# Substitutions in an antibody Fv against an HPr family protein

The target is an HPr family phosphocarrier protein from Massilicoli timonensis.

Target sequence: MKKLYHRIKDPLGLHARPAAKLAELARSYACRITIHSEDRSAVATRIVDVIELGIRHGEQICIIVNGEQEETACQALIDFCQKYL

Starting Fv, numbered sequentially along each chain: VH: QVQLVQSGGGVVQPRRSLRLSCAASGFTYSKASSHWVRQAPGKGLEWVAVIDDVVGDTYYADSVKGRFTVSRDNSKNTLYLQMNSLRAEDTSVYYCARRHYTFIIPDGHLKLSETWGQGTLVTVSS VL: QPVLTQPPSASGSPGQRVTISCSGSSSNLAFSKVNWYQQLPGTAPKLLIYSNNGRPSGVPDRFSGSKSGTSASLAISGLQSEDEAVYYCAAWVFNESLRWVFGGGTKLTVL

Folding the sequences together gives this model.
Amino acid sequence: MKKLYHRIKDPLGLHARPAAKLAELARSYACRITIHSEDRSAVATRIVDVIELGIRHGEQICIIVNGEQEETACQALIDFCQKYL
Amino acid sequence: QVQLVQSGGGVVQPRRSLRLSCAASGFTYSKASSHWVRQAPGKGLEWVAVIDDVVGDTYYADSVKGRFTVSRDNSKNTLYLQMNSLRAEDTSVYYCARRHYTFIIPDGHLKLSETWGQGTLVTVSS
Amino acid sequence: QPVLTQPPSASGSPGQRVTISCSGSSSNLAFSKVNWYQQLPGTAPKLLIYSNNGRPSGVPDRFSGSKSGTSASLAISGLQSEDEAVYYCAAWVFNESLRWVFGGGTKLTVL
């Protein structure tokens, strides 16, 4: 299991566009990928559920990656967060 | 409205086990999280554990990690806390709490709805 | 471990406005949303304020919350005798693990 933490820099938060890109990235790995903000969570491949987390600019999230590809997926998600979130 | 009814408390000796139950009545939403919070006699609130209804992930306070397990039975709409290796410092009133967030369109903010059980006393005494 | 600090007590007369503070640090409260809870004697806690300033259905608008930097505040206007209770702030904290932290509580006395 791998965890990454990220503070949202996007002024619109984790909105529909980055949520769709995140879901696409998450689908490419044989891993369970979940997004956490406070006690709320969503499966990363479920775009509507991710949007409904209501994550805003400046909030901190945790992404948990669990599976056979967890090392590679975690690094890709770190890079994704830095570029798009 | 959701109501939470707790059971399973009592007096136990140190190093024994006890299982607390928290049954939800009424309709419950699938996008919720469920918490255990305890309060020692004459003291403040201490968070114990959480399980979410969406992904099933669990988190524990350091004071109970490795000894307590939170779980759900969705068919019975019931939250459990399995408490093993009990210590005197675990003596508390244990509350369950259920938190549900609603995403409000068009501005996209969250509204929290939260329900607490009545509390159940656990006394760990030699 | 980061702690949310509240004054142990506060007081006011009926009709007055009282504020209760909750102090954290840059590692816990600067980036976290704060909830407030009321606990009447012998009862379970009740949510008063969520996400710094949100008010649940059924909570009077004389209860309000604010947050600035590492400090949060609960304000109670039009103080009533039934407001005599213990008030807790709470926040989710991202340090090395995810946890829900409560302040020590403030006992409000209505004179």
């Amino acid at each position: 299991m791998k965890k990454l933490y990220h503070r949202i820099k996007d002024p619109l938060g984790l909105h529909a566009r980055p949520a769709a890109k995140l879901a696409e990235l998450a689908r490419s790995y044989a891993c369970r990928i979940t997004i956490h903000s406070e006690d709320r969570s969503a499966v990363a491949t479920r775009i509507v559920d991710v949007i409904e987390l209501g994550i805003r600019h400046g909030e901190q999230i945790c992404i948990i990656v669990n599976g056979e590809q967890e090392e590679t997926a975690c690094q890709a998600l770190i890079d994704f967060c830095q570029k798009y979130l | 409205q959701v109501q939470l009814v707790q059971s399973g408390g009592g007096v136990v000796q140190p190093r024994r086990s006890l299982r607390l139950s928290c049954a939800a009545s009424g309709f419950t939403y699938s996008k919720a999280s469920s918490h255990w919070v305890r309060q020692a006699p004459g003291k403040g609130l201490e968070w114990v554990a959480v399980i979410d209804d969406v992904v099933g992930d669990t988190y524990y306070a350091d004071s109970v990690k490795g000894r307590f397990t939170v779980s759900r039975d969705n068919s019975k709409n019931t939250l459990y806390l399995q408490m093993n290796s009990l210590r005197a410092e675990d003596t508390s009133v244990y509350y369950c709490a259920r938190r549900h967030y609603t995403f409000i369109i068009p501005d996209g903010h969250l509204k929290l709805s939260e329900t607490w059980g009545q509390g159940t006393l656990v006394t760990v005494s030699s | 471990q980061p702690v949310l600090t509240q004054p142990p007590s506060a007081s006011g007369s009926p009709g007055q406005r009282v504020t209760i503070s909750c102090s954290g640090s840059s590692s816990n409260l600067a980036f976290s949303k704060v909830n407030w809870y009321q606990q009447l004697p012998g009862t379970a806690p009740k949510l008063l304020i969520y996400s710094n300033n949100g008010r649940p259905s059924g909570v009077p608008d004389r209860f309000s919350g604010s947050k600035s930097g590492t400090s949060a505040s609960l304000a109670i206007s039009g103080l009533q005798s039934e407001d005599e209770a213990v008030y807790y702030c709470a926040a989710w904290v991202f340090n090395e693990s995810l946890r829900w932290v409560f302040g020590g509580g403030t006992k409000l006395t209505v004179l």

Every structure and binding outcome described here is predicted by computation, and none has been measured.

1. The first mutant carries VH D52Y, replacing a CDR-H2 aspartate that hydrogen-bonds to target Ser41. The substitution is predicted to be neutral, so the starting design remains the incumbent. The tyrosine lies against target His36, Asp39, Arg40 and Ser41, while VH Tyr59 loses its hydrogen bond to target His36. Added packing may simply offset the lost polar contacts.

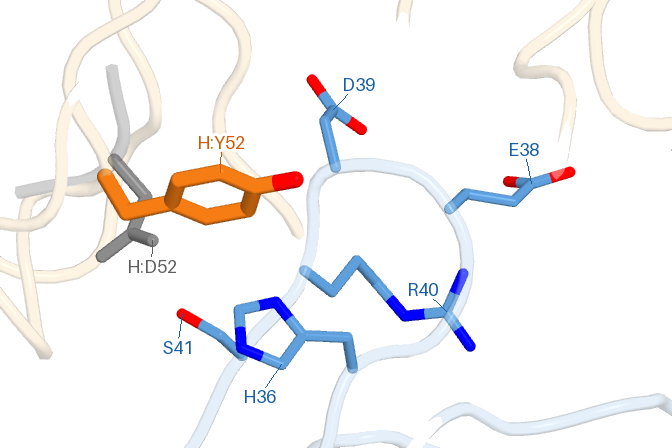
VH D52Y, with the old side chain in gray, the new one in orange, and target His36, Glu38, Asp39, Arg40 and Ser41 in blue. Only one of the repeated predictions is pictured each time, with dashes for its possible hydrogen bonds; some don't hold up in repeat predictions, and the text doesn't count them.

2. VH V54G removes a CDR-H2 side chain that only grazes target Ser41. The result is a predicted gain, and this mutant becomes the incumbent. Glycine adds no contact itself, but VH Asp53 now forms a backbone-to-backbone hydrogen bond with target Asp39 and a salt bridge with target Arg40, and VH Asp52 rests on target Asp39. Glycine's flexibility probably lets the loop settle closer, outweighing lost salt bridges to target Asp49 and Arg32.

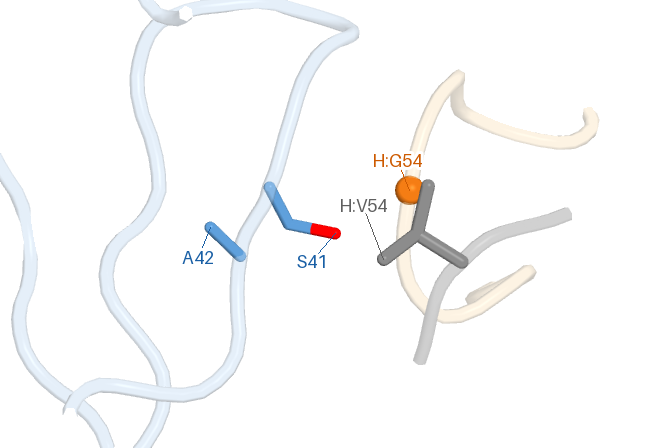
VH V54G beside target Ser41 and Ala42.

3. VH Y101Q/L110S is combined with VL F31H. VH Tyr101 hydrogen-bonds to target Asp39 and leans on Arg40, VH Leu110 covers target Leu53 and Gly54, and VL Phe31 meets target Arg7 and Gln60. A large predicted loss follows, and the incumbent stands. No reliable model of the complex emerges. Replacing three packing side chains with more polar ones plausibly strips away too much contact, but their individual shares are unknown.

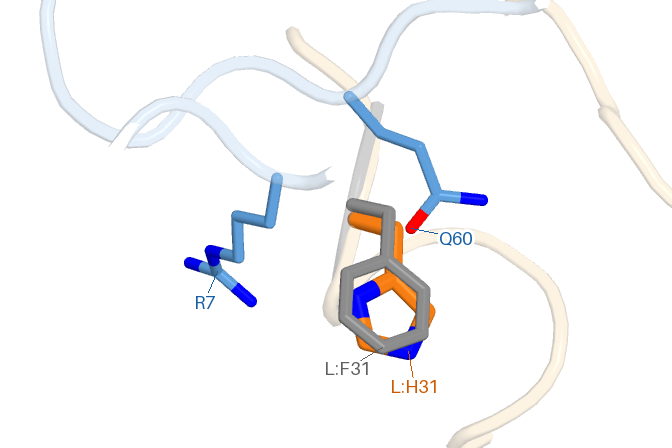
VL F31H, laid onto the incumbent's pose, near target Arg7 and Gln60.

4. In CDR-L3, VL F94S replaces a ring that sits against target Tyr5, Gln60 and Cys62. It is predicted to be tolerated, with no advantage, and is not kept. The serine hydrogen-bonds to target Gln60, which may compensate for the missing ring. This position does not appear to require an aromatic residue.

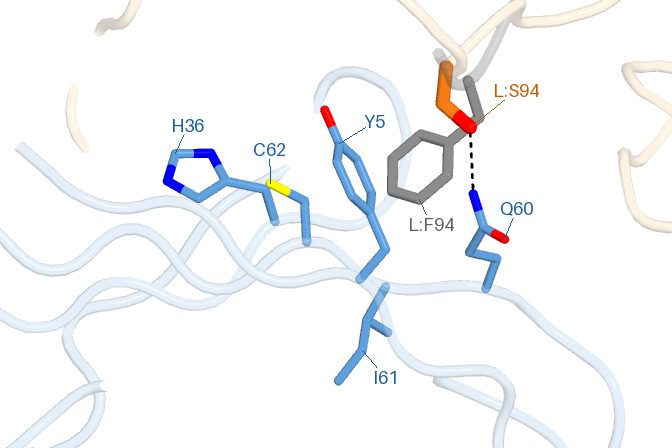
VL F94S with target Tyr5, His36, Gln60, Ile61 and Cys62.

5. VH V55D puts a charge in place of a valine that contacts target Ala42 and hydrogen-bonds through its backbone to target Ser41. This is predicted to be severely damaging, and the valine stays. The aspartate forms a salt bridge with target Arg32 and a hydrogen bond with target Ser41, but VH Ser33, Asp52 and Asp53 lose contacts with target Asp39. Another carboxylate may distort this already acidic loop, or cost more to strip of water than its salt bridge repays.

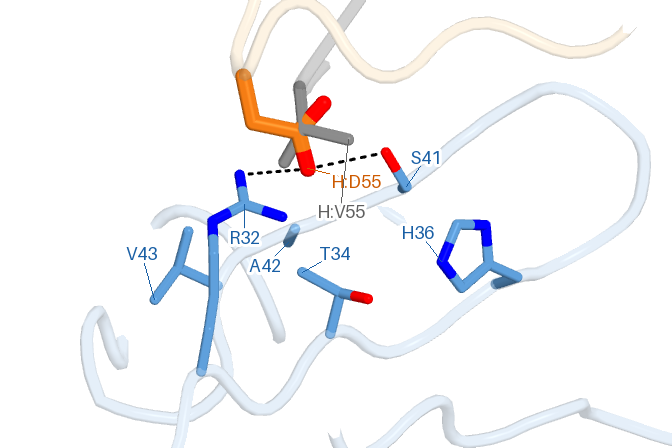
VH V55D among target Arg32, Thr34, Ser41 and Ala42.

6. The next mutant joins VH K31T/F103L to VL F31W. VH Lys31 lightly touches target Arg40, Asp49 and Glu52, VH Phe103 lies across target Ile51, Glu52 and Gly54, and VL Phe31 contacts target Arg7 and Gln60. The combination gives a predicted loss and is dropped. The threonine finds no lasting partner, the leucine scarcely reaches the phenylalanine's patch, and the tryptophan retains only target Arg7. Thinner packing at VH position 103 is one possible cause, though it is not tested alone.

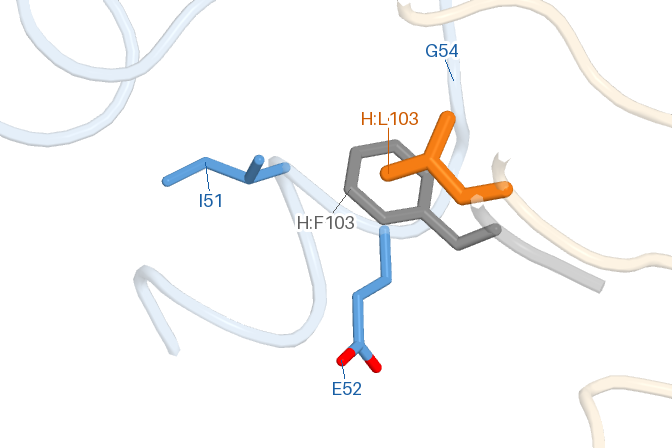
VH F103L facing target Ile51, Glu52 and Gly54.

7. VH R99Q neutralizes the CDR-H3 arginine that forms a salt bridge with target Asp39. The predicted loss is large, and the arginine is retained. The mutant cannot be placed on the target with any confidence. Glutamine can donate hydrogen bonds but has less reach and cannot balance a carboxylate, so the charge pair is probably central to the interface.

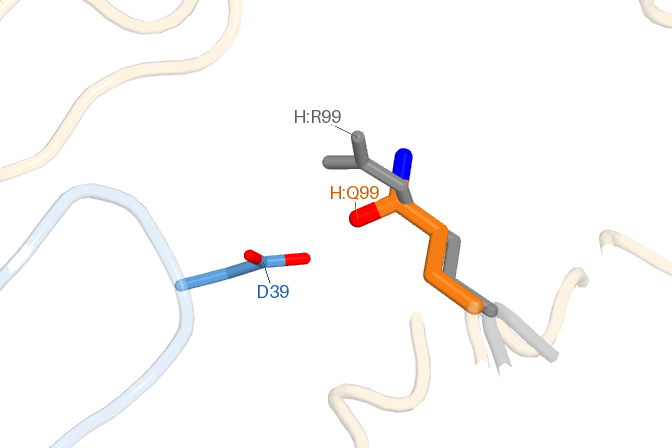
VH R99Q, laid onto the incumbent's pose, opposite target Asp39.

8. VH S33N/V55A/F103K alters all three VH binding loops. VH Ser33 touches and hydrogen-bonds to target Asp39, VH Val55 contacts target Ser41 and Ala42, and VH Phe103 covers target Ile51, Glu52 and Gly54. Together the substitutions are predicted to be highly damaging, and none is kept. The asparagine bonds to the backbone of target Asp39, the alanine makes only a backbone hydrogen bond to target Arg32, and the lysine holds no steady contact. Lost packing at any of the three sites could contribute.

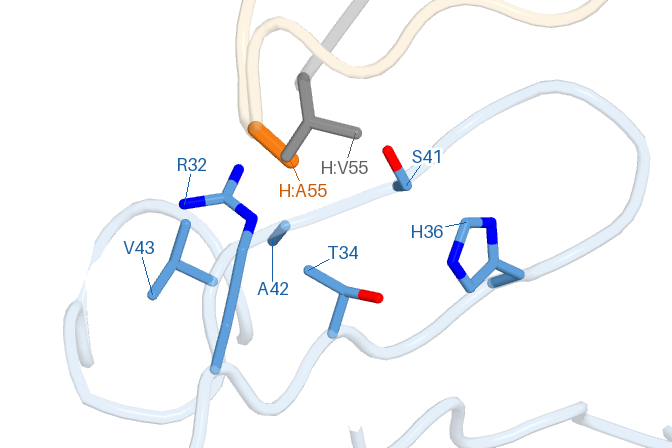
VH V55A near target Arg32, Thr34, Ser41 and Ala42.

9. VL L98Q changes a CDR-L3 leucine that has no consistent contact with the target. The substitution is predicted to be advantageous and joins VH V54G in the incumbent. The glutamine merely brushes target Tyr5 and Cys62, so the contacts do not explain the gain.

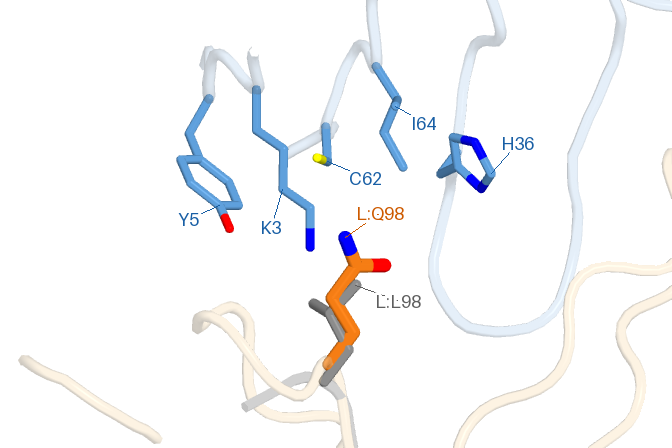
VL L98Q with target Lys3, Tyr5, His36, Cys62 and Ile64.

10. VH L112Y introduces a larger, hydroxyl-bearing side chain at a CDR-H3 position where leucine does not steadily engage the target. The outcome is a predicted loss, leaving the incumbent unchanged. The tyrosine lies against target Arg40 and hydrogen-bonds to it, but VH Asp52 and Asp53 give up contacts with target Asp39. In this background, the new interaction may not repay the accompanying adjustment of CDR-H2.

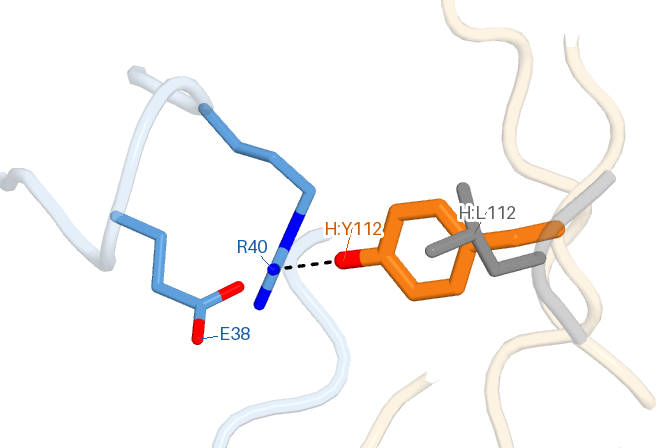
VH L112Y beside target Glu38 and Arg40.

11. VH K31R exchanges one positive residue for another in CDR-H1. In the incumbent, the lysine pairs with target Glu52 but also sits near the like charge of target Arg40. The exchange is predicted to make little difference and is not adopted. The arginine only skims target Ser41, so losing an attraction and relieving a repulsion may roughly cancel.

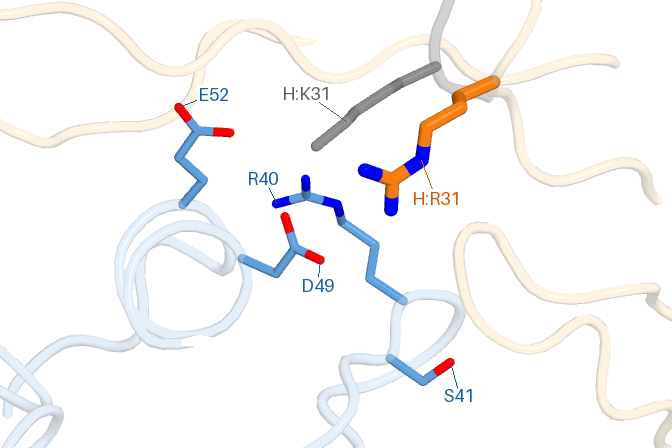
VH K31R with target Arg40, Ser41, Asp49 and Glu52.

12. VH G56T/D107E is paired with VL Q98I. All three original residues make only glancing contact: VH Gly56 with target Ser41, VH Asp107 with target Arg56, and VL Gln98 with target Tyr5 and Cys62. The mutant suffers a large predicted loss and is discarded. There is no dependable pose from which to read a cause. Threonine might disallow a loop conformation open to glycine, but the other two substitutions could equally be responsible.

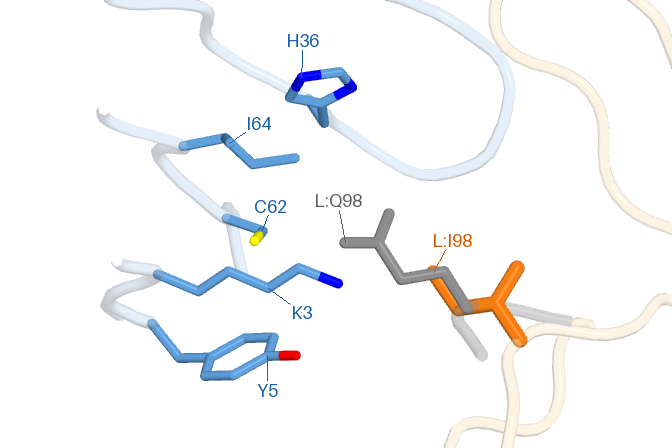
VL Q98I near target Lys3, Tyr5, His36, Cys62 and Ile64.

13. VH K31R/D57T/L112Y combines two earlier substitutions with a new one. In the incumbent, VH Lys31 pairs with target Glu52 close to target Arg40, VH Asp57 forms a salt bridge with target Arg32, and VH Leu112 lacks a steady partner. This set yields a predicted gain and becomes the incumbent. The arginine now bridges target Asp49 and Glu52, the threonine rests on target His36, and the tyrosine hydrogen-bonds to target Arg40. These contacts apparently outweigh the loss of those that VH Asp52 and Asp53 gained in mutant 2. Since VH K31R alone is neutral and VH L112Y alone is damaging in the predictions, the benefit may come from VH D57T or from cooperation among the substitutions.

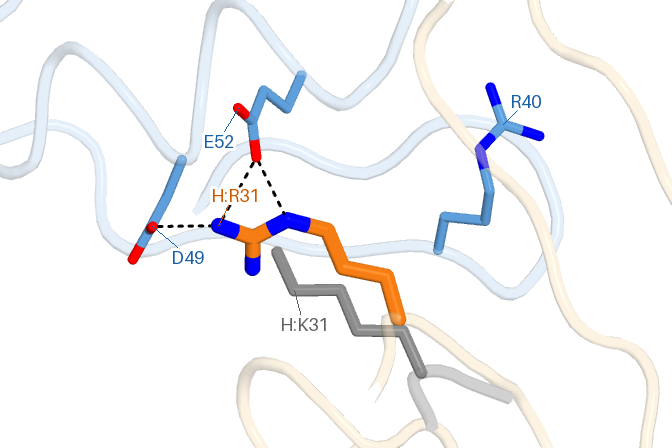
VH K31R alongside target Arg40, Asp49 and Glu52.

14. VL F31Y adds a hydroxyl to the CDR-L1 ring that lies against target Arg7. Neither gain nor loss is predicted, and phenylalanine stays. The tyrosine makes the same contact, which suggests that the ring does the work and the hydroxyl adds little.

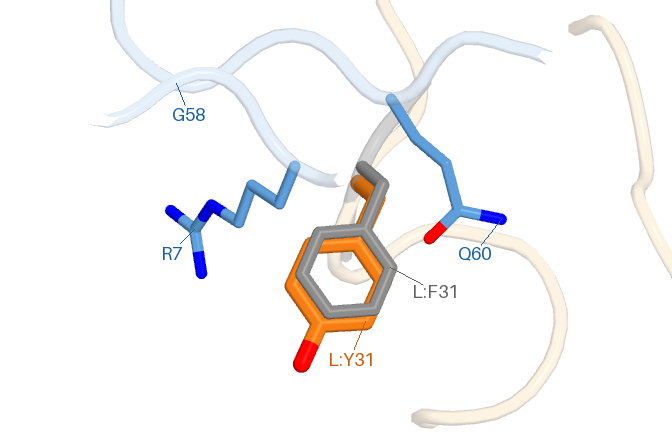
VL F31Y beside target Arg7, Gly58 and Gln60.

15. VH G108N gives a side chain to a CDR-H3 glycine whose backbone hydrogen-bonds to target Arg56. The substitution is predicted to be tolerated without benefit, so the incumbent holds. The asparagine makes only faint contact with target Arg56, implying that the original hydrogen bond contributes little.

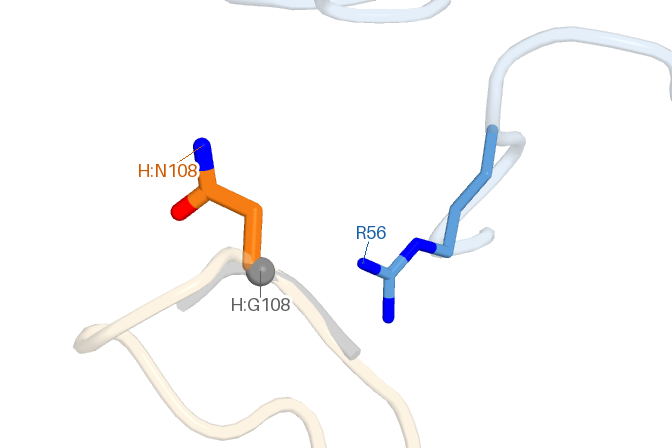
VH G108N next to target Arg56.

The best design overall is mutant 13, which carries VH K31R/V54G/D57T/L112Y and VL L98Q. It represents a large predicted gain over the starting Fv, and its interface is modelled with confidence.

Final sequence: VH: QVQLVQSGGGVVQPRRSLRLSCAASGFTYSRASSHWVRQAPGKGLEWVAVIDDGVGTTYYADSVKGRFTVSRDNSKNTLYLQMNSLRAEDTSVYYCARRHYTFIIPDGHLKYSETWGQGTLVTVSS VL: QPVLTQPPSASGSPGQRVTISCSGSSSNLAFSKVNWYQQLPGTAPKLLIYSNNGRPSGVPDRFSGSKSGTSASLAISGLQSEDEAVYYCAAWVFNESQRWVFGGGTKLTVL

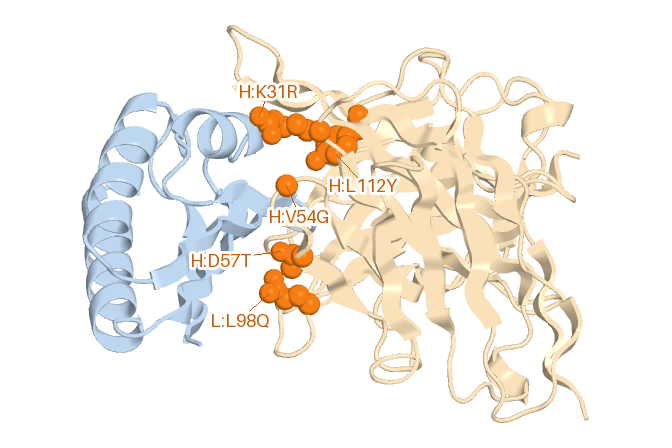
The whole final complex, with the target in pale blue, the Fv in pale orange, and side chains that differ from the start as orange spheres.

The predictions favor a binder built around the target loop containing Asp39. That carboxylate receives a positive partner in VH Arg99, hydrogen bonds from VH Ser33 and His35, and cover from VH Val50 and VL Trp92. Beside it, the models prefer a flexible glycine at VH position 54 and a nonpolar valine at VH position 55, against target Thr34, Ser41 and Ala42.

Further out, bulky side chains supply packing: VH Tyr101 on target Arg40, VH Phe103 and Leu110 on the target stretch from Ile51 to Gly54, and phenylalanine or tyrosine at VL position 31 on target Arg7. Evidence that these matter comes only from combined substitutions. VH Arg31, facing target Asp49 and Glu52, is favored as a set with VH Thr57 and Tyr112. Glutamine is preferred to leucine at VL position 98 for unclear reasons, while VH positions 52 and 108 and VL position 94 accept the alternatives tried.

The predictions argue against neutralizing VH Arg99, placing an acid at VH position 55, or making several packing residues smaller or more polar at once. They also caution against judging a substitution by its own new hydrogen bond or salt bridge, which can accompany a predicted loss for the interface as a whole.